A phenylalanine on a strand of our target, a GyrI-like domain-containing protein from the Terrabacteria group, marked the site we will explore. Around it lay a helix with exposed hydrophobic side chains and a scattering of charged residues. Nothing here was measured: every structure and every outcome was computed.

Here is the target: MKAEFQISDPVRVHLKDTPVMFMRASADSSEAIQQAWARFEAAVGLKGRRFFGSFDNSSREYRVCTELKEADDPRSLGCEAGTLPGGAYLRARLQGEPPAVYDQIPAAVGELLKRSVSDESRPTIEFYRSRNVIDVLLPIS

And here is the starting binder, a nanobody: DVQLVESGGGLVQPGGSLRLSCAASESISGIYIMAWYRQGPGEQRELVAVIIGADRTYYADSVKGRFTISRDNAKNMVYLLMSNLRPEDTAVYYCNRNNKPPWGQGTQVTVSS

Predicted structure:
């Protein structure tokens, strides 16, 4: 009966440019995105990594990303190197139990859309902070 | 800027159905977030439904279970299928990308017996 997730009030945050390695989803559907995550996690491993989903308007693709570590060789893992752009973002923090919490990402976007106009030159970002916490980030001017 | 033209509104009895359409002037295949909003008489514009990518959706509590948002990137269209309409659904309905101007003219939905 009680809600299985919580969404924080949006807050403005500043991110720095984050070097990443990434793979592309074949499409921006739920199924294609899940398949991309499975492939990516198998390639890079989970231990000691921070994970991001991003959608870049100019490339028109969803990317599964992890912060690039000094020892990483993206090509040997089937990944590309890139950068998640920094700057101002509006953040909604989504908390709840996986896998059900993932279905609530659109609700977090709904909260962001009540407050802001997106800077379309930068991606929308899903930062998987921990097992139970996703920061949903909308780029803003 | 992407121009958005809403259509499909009208006068309908309570319990009825309508399908709203949103035609975009440019390709929406690269636009991650599309949404429907509505504004009732004397009210603030409110978010009704969101679609992220192809199929990840969210609905305001007031319309959940009755409204369905969808998009067809090949036709450059976003839709809102409204069923079991109630008088409180009366509003001008707008589609938009990320709550970003310019807003279209909207399409009026009036639910009255």

We number each chain sequentially, without an antibody scheme. At the start, that phenylalanine, target F55, met Y32 of the binder's first loop, CDR1. CDR2 lay against target P106, V109 and L113 on the helix, while CDR3 paired with target E120. Each candidate mutated the best binder so far, the parent sequence.

## Candidate 1

Introducing G53Y and N98F raised the binder's predicted affinity. In CDR2, glycine had only grazed target D28, whereas tyrosine settled against target I33, F55 and Y62 and hydrogen-bonded to E126. In CDR3, phenylalanine kept the contact with target S118 and added E120. A ring tipped with a hydroxyl plausibly suited the hydrophobic patch and its acidic neighbour, though neither mutation was tested alone. Both were carried forward.

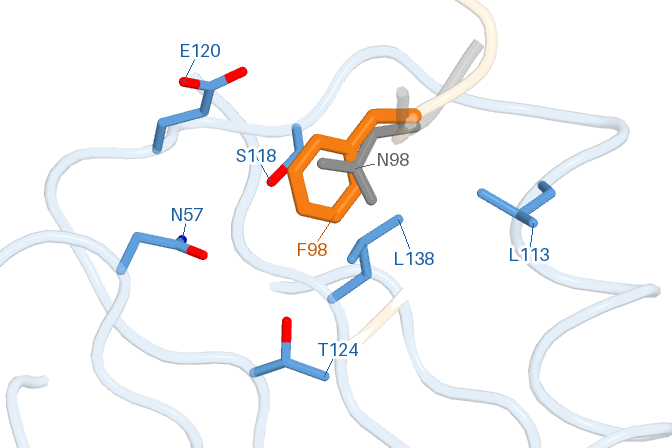
N98F near target L113, S118 and E120, with the old side chain gray, the new one orange and target residues blue. Dashes in these pictures mark polar contacts in a single prediction; the discussion ignores those that don't recur across predictions.

## Candidate 2

The S29E, A54N, R97N variant's predicted binding fell far below the parent sequence's. Shortening CDR3's R97 removed a salt bridge to target E120 and a hydrogen bond to N57, a likely cost. The binder's N54 found new contacts at target S29 and S30, while its E29 hardly reached target R60 despite the opposite charge.

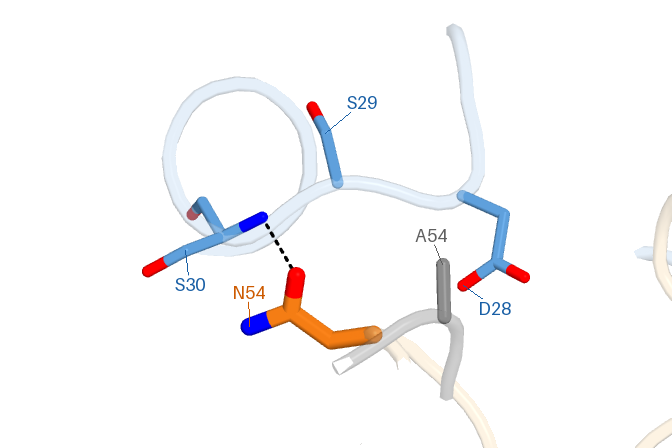
A54N beside target D28, S29 and S30.

## Candidate 3

Carrying G30S, I31A and K100I, the binder was predicted to bind far worse than the parent sequence. In CDR1, position 30 traded its backbone hydrogen bond to target D28 for contact with R60, which the shortened position 31 let go. In CDR3, isoleucine rested on target V117 but could not replace lysine's salt bridge to E120. Either loop could have been responsible.

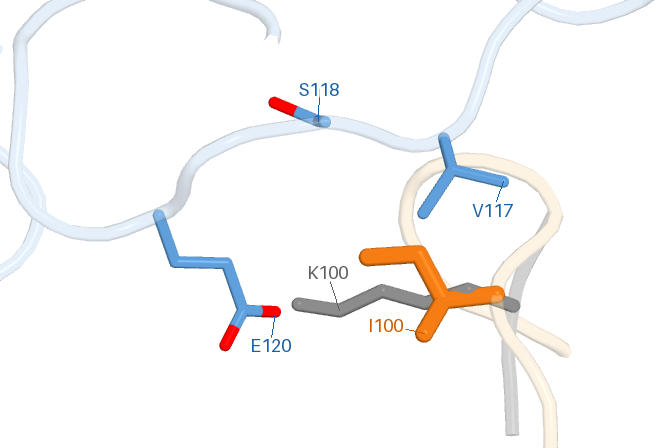
K100I with target V117, S118 and E120.

## Candidate 4

Introducing S29Q, F98G and K100R raised the predicted affinity. Binder Q29 gained a backbone hydrogen bond to target R60, and arginine preserved the salt bridge to target E120. Glycine surrendered the ring's packing against target S118 and E120, so that ring was apparently dispensable. Meanwhile, binder Y32 left target V109, T124 and E126 for D28, E61 and Y62. This became the parent sequence.

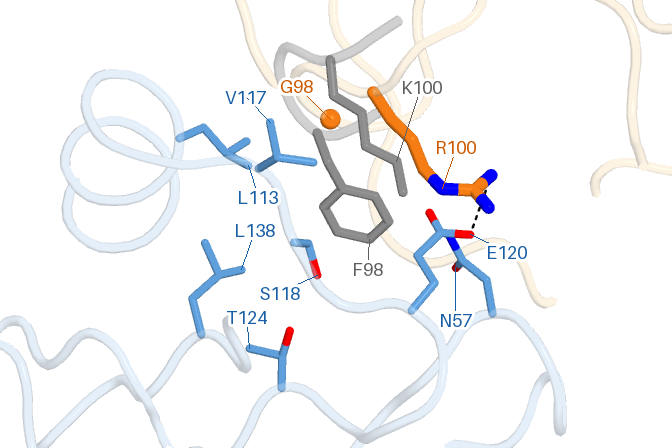
F98G and K100R near target L113, V117, S118 and E120.

## Candidate 5

The Q29S, I52V, R100G variant outperformed the parent sequence in predicted binding. Serine kept the bond to target R60, which ran through the binder's backbone. In CDR2, the smaller valine released target I105 but still covered P106 and V109. Glycine gave up the salt bridge to target E120, and binder N99 turned from the target's backbone to hydrogen-bond with that glutamate, perhaps compensating. All three mutations were carried forward.

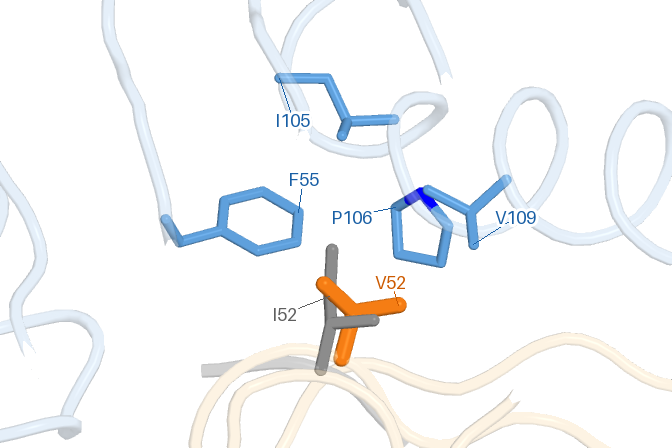
I52V among target F55, I105, P106 and V109.

## Candidate 6

Carrying S29M and G100R, the binder was expected to bind far worse than the parent sequence. Arginine restored the salt bridge to target E120, and methionine leaned on target R60. But the binder shifted, and CDR1 lost its salt bridge to target R60 along with backbone bonds to R60 and D28. Since R100 had appeared in an earlier improvement, its charge alone seems an unlikely explanation.

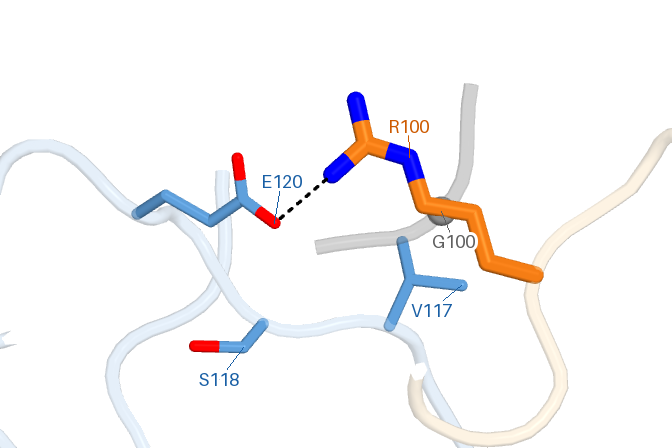
G100R beside target V117, S118 and E120.

## Candidate 7

Introducing V52I, A54G and G98S sharply lowered the predicted affinity. Isoleucine touched the same helix residues as valine, but binder positions 54 and 98 lost their backbone-to-backbone pairings with target D28 and S118. Again the binder moved and CDR1 lost polar contacts. Adding or removing glycine changes the shapes a loop can adopt, which may explain the movement.

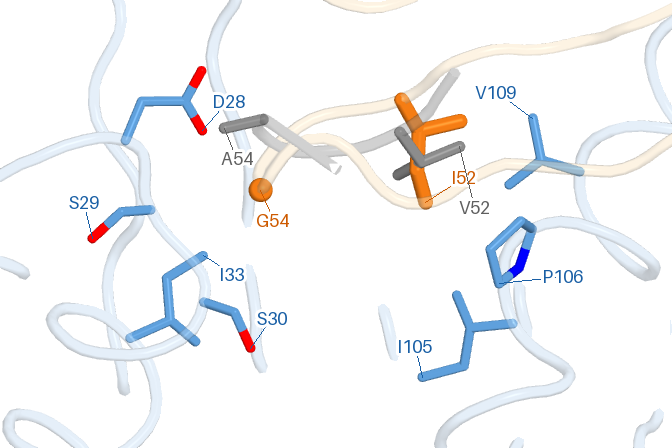
V52I and A54G near target D28, S30, P106 and V109.

## Candidate 8

The E26Y, I33S variant underperformed the parent sequence in modelled binding. Both CDR1 mutations gave something up. Tyrosine found no lasting partner where glutamate had paired with target R60, and serine, small and polar, lost isoleucine's hydrophobic fit against target F55 and V109.

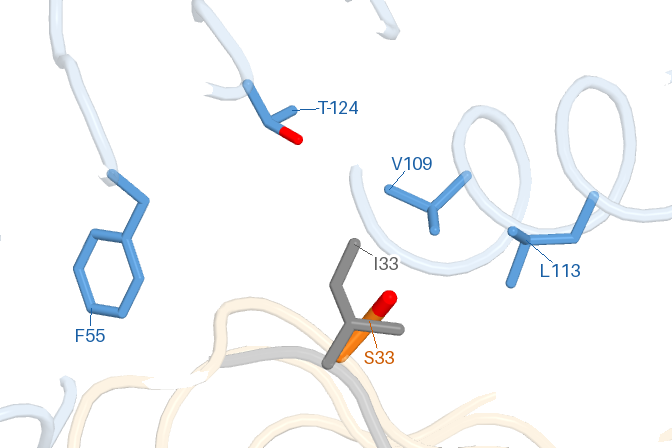
I33S facing target F55, V109, L113 and T124.

## Candidate 9

Carrying Y32L, Y53G and G98N, the binder was predicted to bind far worse than the parent sequence. Leucine still reached target F55 but lost D28, E61 and Y62, while glycine abandoned target I33, F55, Y62 and E126. Asparagine still bonded to target S118, though no longer backbone to backbone. Stripping both rings probably left the aromatic patch poorly covered.

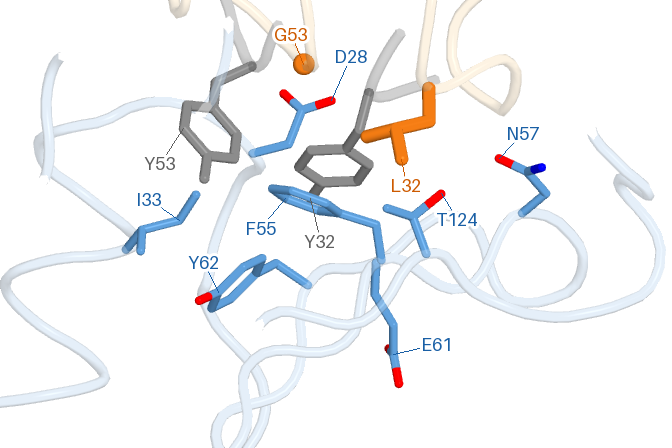
Y32L and Y53G with target D28, I33, F55 and Y62.

## Candidate 10

Introducing V52F and N99H lowered the computed affinity. Phenylalanine met only target P106 and V109, as valine had, and nearby CDR2 links to target S30 and D103 disappeared, perhaps through crowding. In CDR3, histidine stayed against target E120 but lacked asparagine's hydrogen bond.

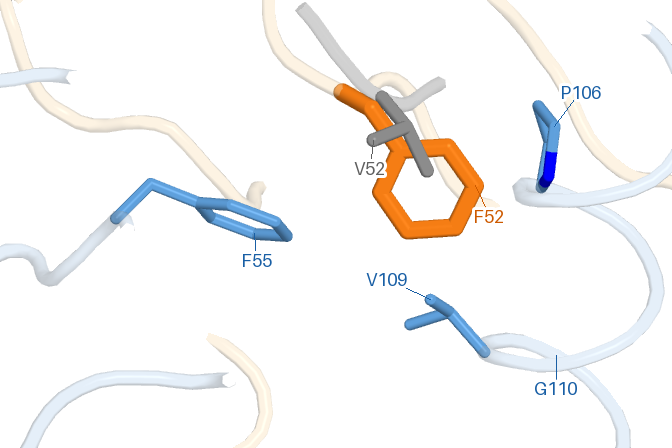
V52F beside target F55, P106, V109 and G110.

## Candidate 11

The I33E, R56K variant's predicted binding lagged far behind the parent sequence's. In CDR2, lysine retained the salt bridge to target D103 and the contact with P106, losing the hydrogen bond to S30. Glutamate lost isoleucine's packing against target F55 and V109. Placing a charge in such hydrophobic surroundings was probably the greater cost.

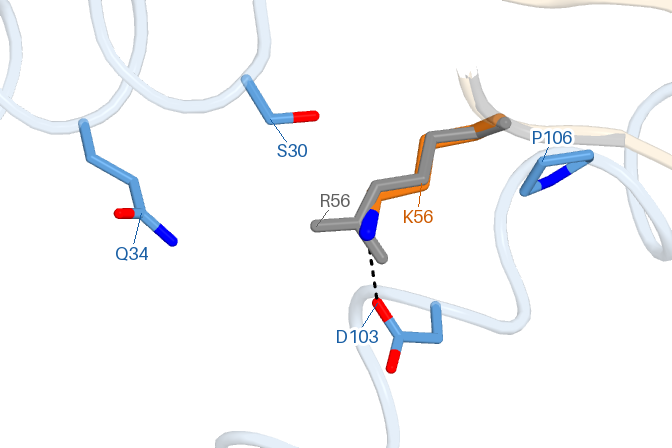
R56K near target S30, Q34, D103 and P106.

## Candidate 12

Carrying G30L and Y53D, the binder was predicted to bind much like the parent sequence, which stayed in place. Aspartate still touched target I33 and Y62 but lost F55 and E126. Leucine kept the backbone bond to target D28 and added packing against A27, D28, R60 and Y62. Gains may have offset losses, so we cannot call binder Y53 indispensable.

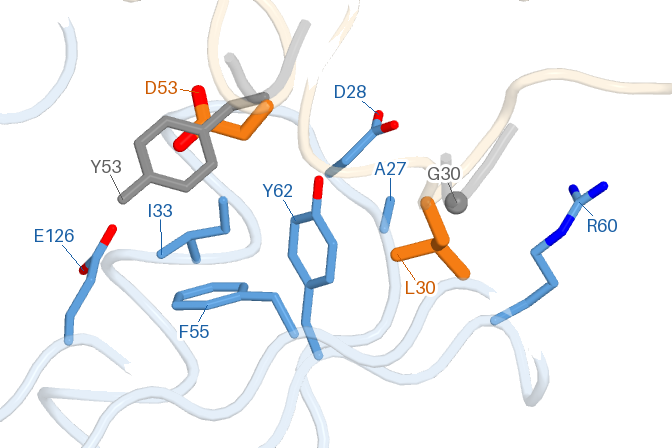
Y53D and G30L among target D28, F55, R60, Y62 and E126.

## Candidate 13

Introducing S27K, G30W and I33F lowered the predicted affinity. Lysine preserved the backbone bond to target R60, and tryptophan spread across target A25 to D28, F55 and R60 to Y62. Phenylalanine kept target V109 but exchanged F55 for L113 and L138, while CDR2 lost links to target S30 and D103. The added bulk may have disturbed the fit elsewhere.

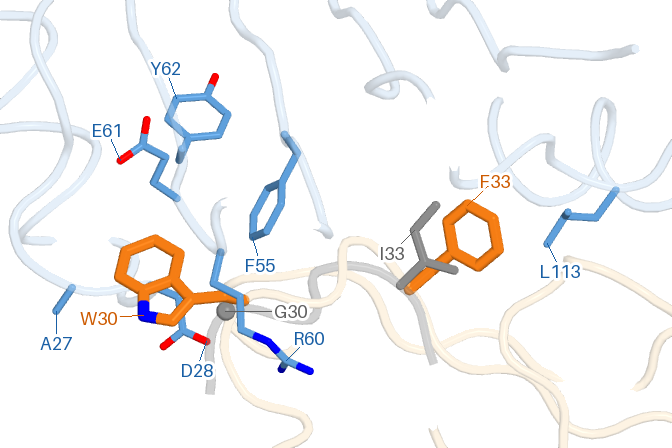
G30W and I33F with target D28, F55, R60, Y62 and L113.

## Candidate 14

The Y32N, V52I, G98N variant's modelled binding fell short of the parent sequence's. Isoleucine retained the helix contacts, and binder N98 kept the backbone pairing with target S118. The clearer loss lay in CDR1, where N32 reached target F55 and T124 without tyrosine's broad coverage, and the loop shed bonds to target R60 and D28.

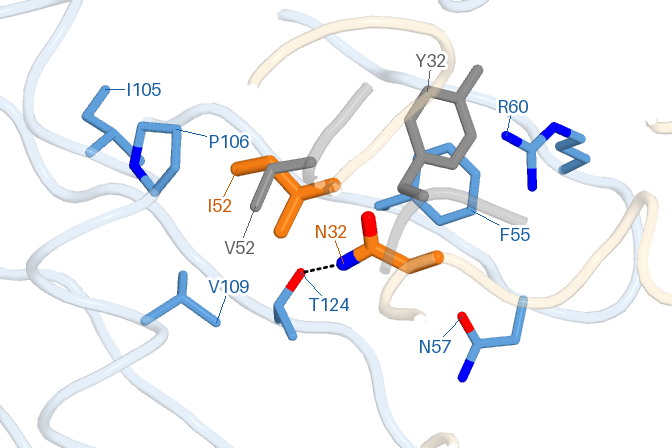
Y32N and V52I near target F55, P106, V109 and T124.

## Candidate 15

Carrying S27Y, Y32K and G98S, the binder was expected to bind far worse than the parent sequence. Binder position 27 lost its backbone bond to target R60. Lysine lay along target F55 and T124 but missed D28, E61 and Y62, which the ring had reached. Serine maintained the pairing with target S118, so suspicion falls mainly on CDR1.

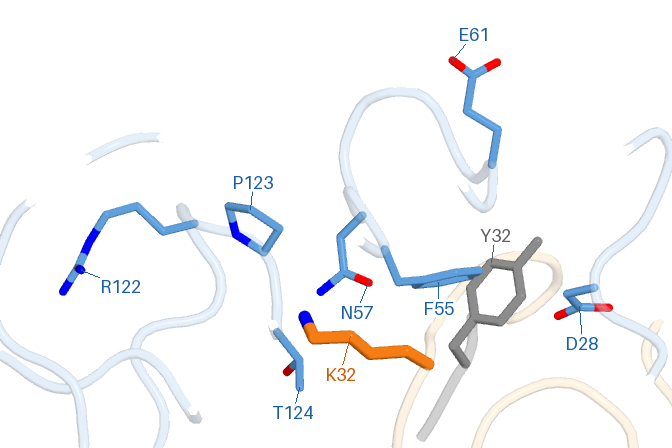
Y32K beside target D28, F55, N57, E61 and T124.

## Candidate 16

Introducing S29L, I31F and R97K reduced the computed affinity. Both CDR1 mutations loosened contact with target R60: leucine lost the backbone bond, and phenylalanine touched only target N57. Lysine preserved the salt bridge to target E120 without arginine's packing, hinting that shape mattered as well as charge.

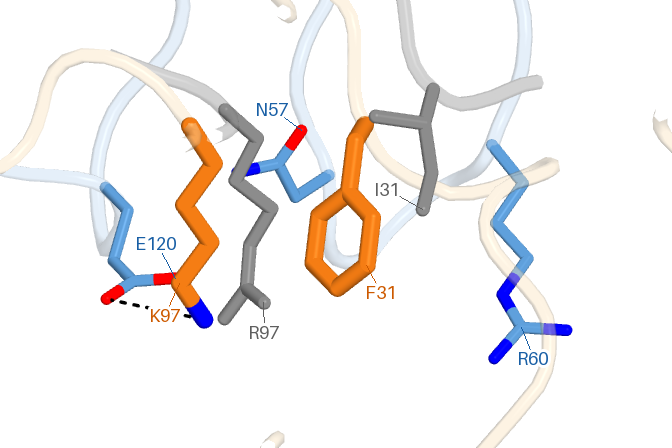
I31F and R97K with target N57, R60 and E120.

## Candidate 17

The V52Y, Y58L, N99Q variant greatly underperformed the parent sequence in predicted binding. Binder Y52 added contacts with target F55 and I105. Further along CDR2, however, leucine lost target P106 and K114 and had no hydroxyl to bond with E111 or K114. Glutamine touched target E120 without asparagine's hydrogen bond. The extra packing apparently could not cover these losses.

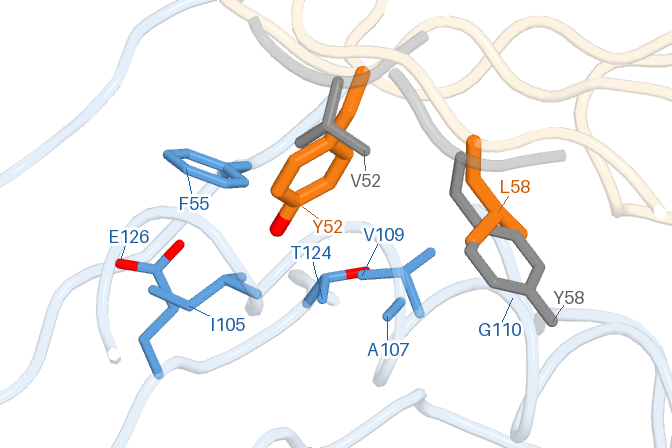
Y58L and V52Y near target F55, I105, A107, V109 and G110.

## What the target wants

The best design was candidate 5, which differed from the start by I52V, G53Y, N98G and K100G. Its predicted binding was far better than the starting binder's, and its interface was modelled with confidence.

Here is its sequence: DVQLVESGGGLVQPGGSLRLSCAASESISGIYIMAWYRQGPGEQRELVAVIVYADRTYYADSVKGRFTISRDNAKNMVYLLMSNLRPEDTAVYYCNRGNGPPWGQGTQVTVSS

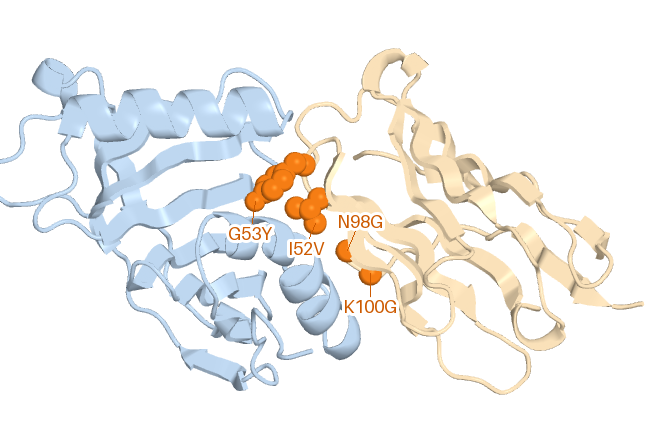
The final complex, with the target pale blue, the binder pale orange and side chains that differ from the start as orange spheres.

So what did the predictions favor? Around target F55, they favored tyrosine at binder position 32 and isoleucine at 33. Tyrosine also suited position 53, although aspartate was tolerated alongside G30L. The rest of CDR1 did best holding target R60 and D28 through its acidic E26 and its backbone.

Along the helix, they favored a compact hydrophobic residue at binder position 52, arginine at 56 to reach target D103, and tyrosine at 58 for both packing and hydrogen bonds. Facing target S118 and E120, the preferred CDR3 combined R97 and N99 with glycines at 98 and 100.

Because mutations always came in groups, these preferences remain inferences. Still, the predictions argued against polar or charged residues at binder position 33, rings at 52, removing the tyrosines at 32 and 58, and gaining local contact at the expense of CDR1's hydrogen bonds.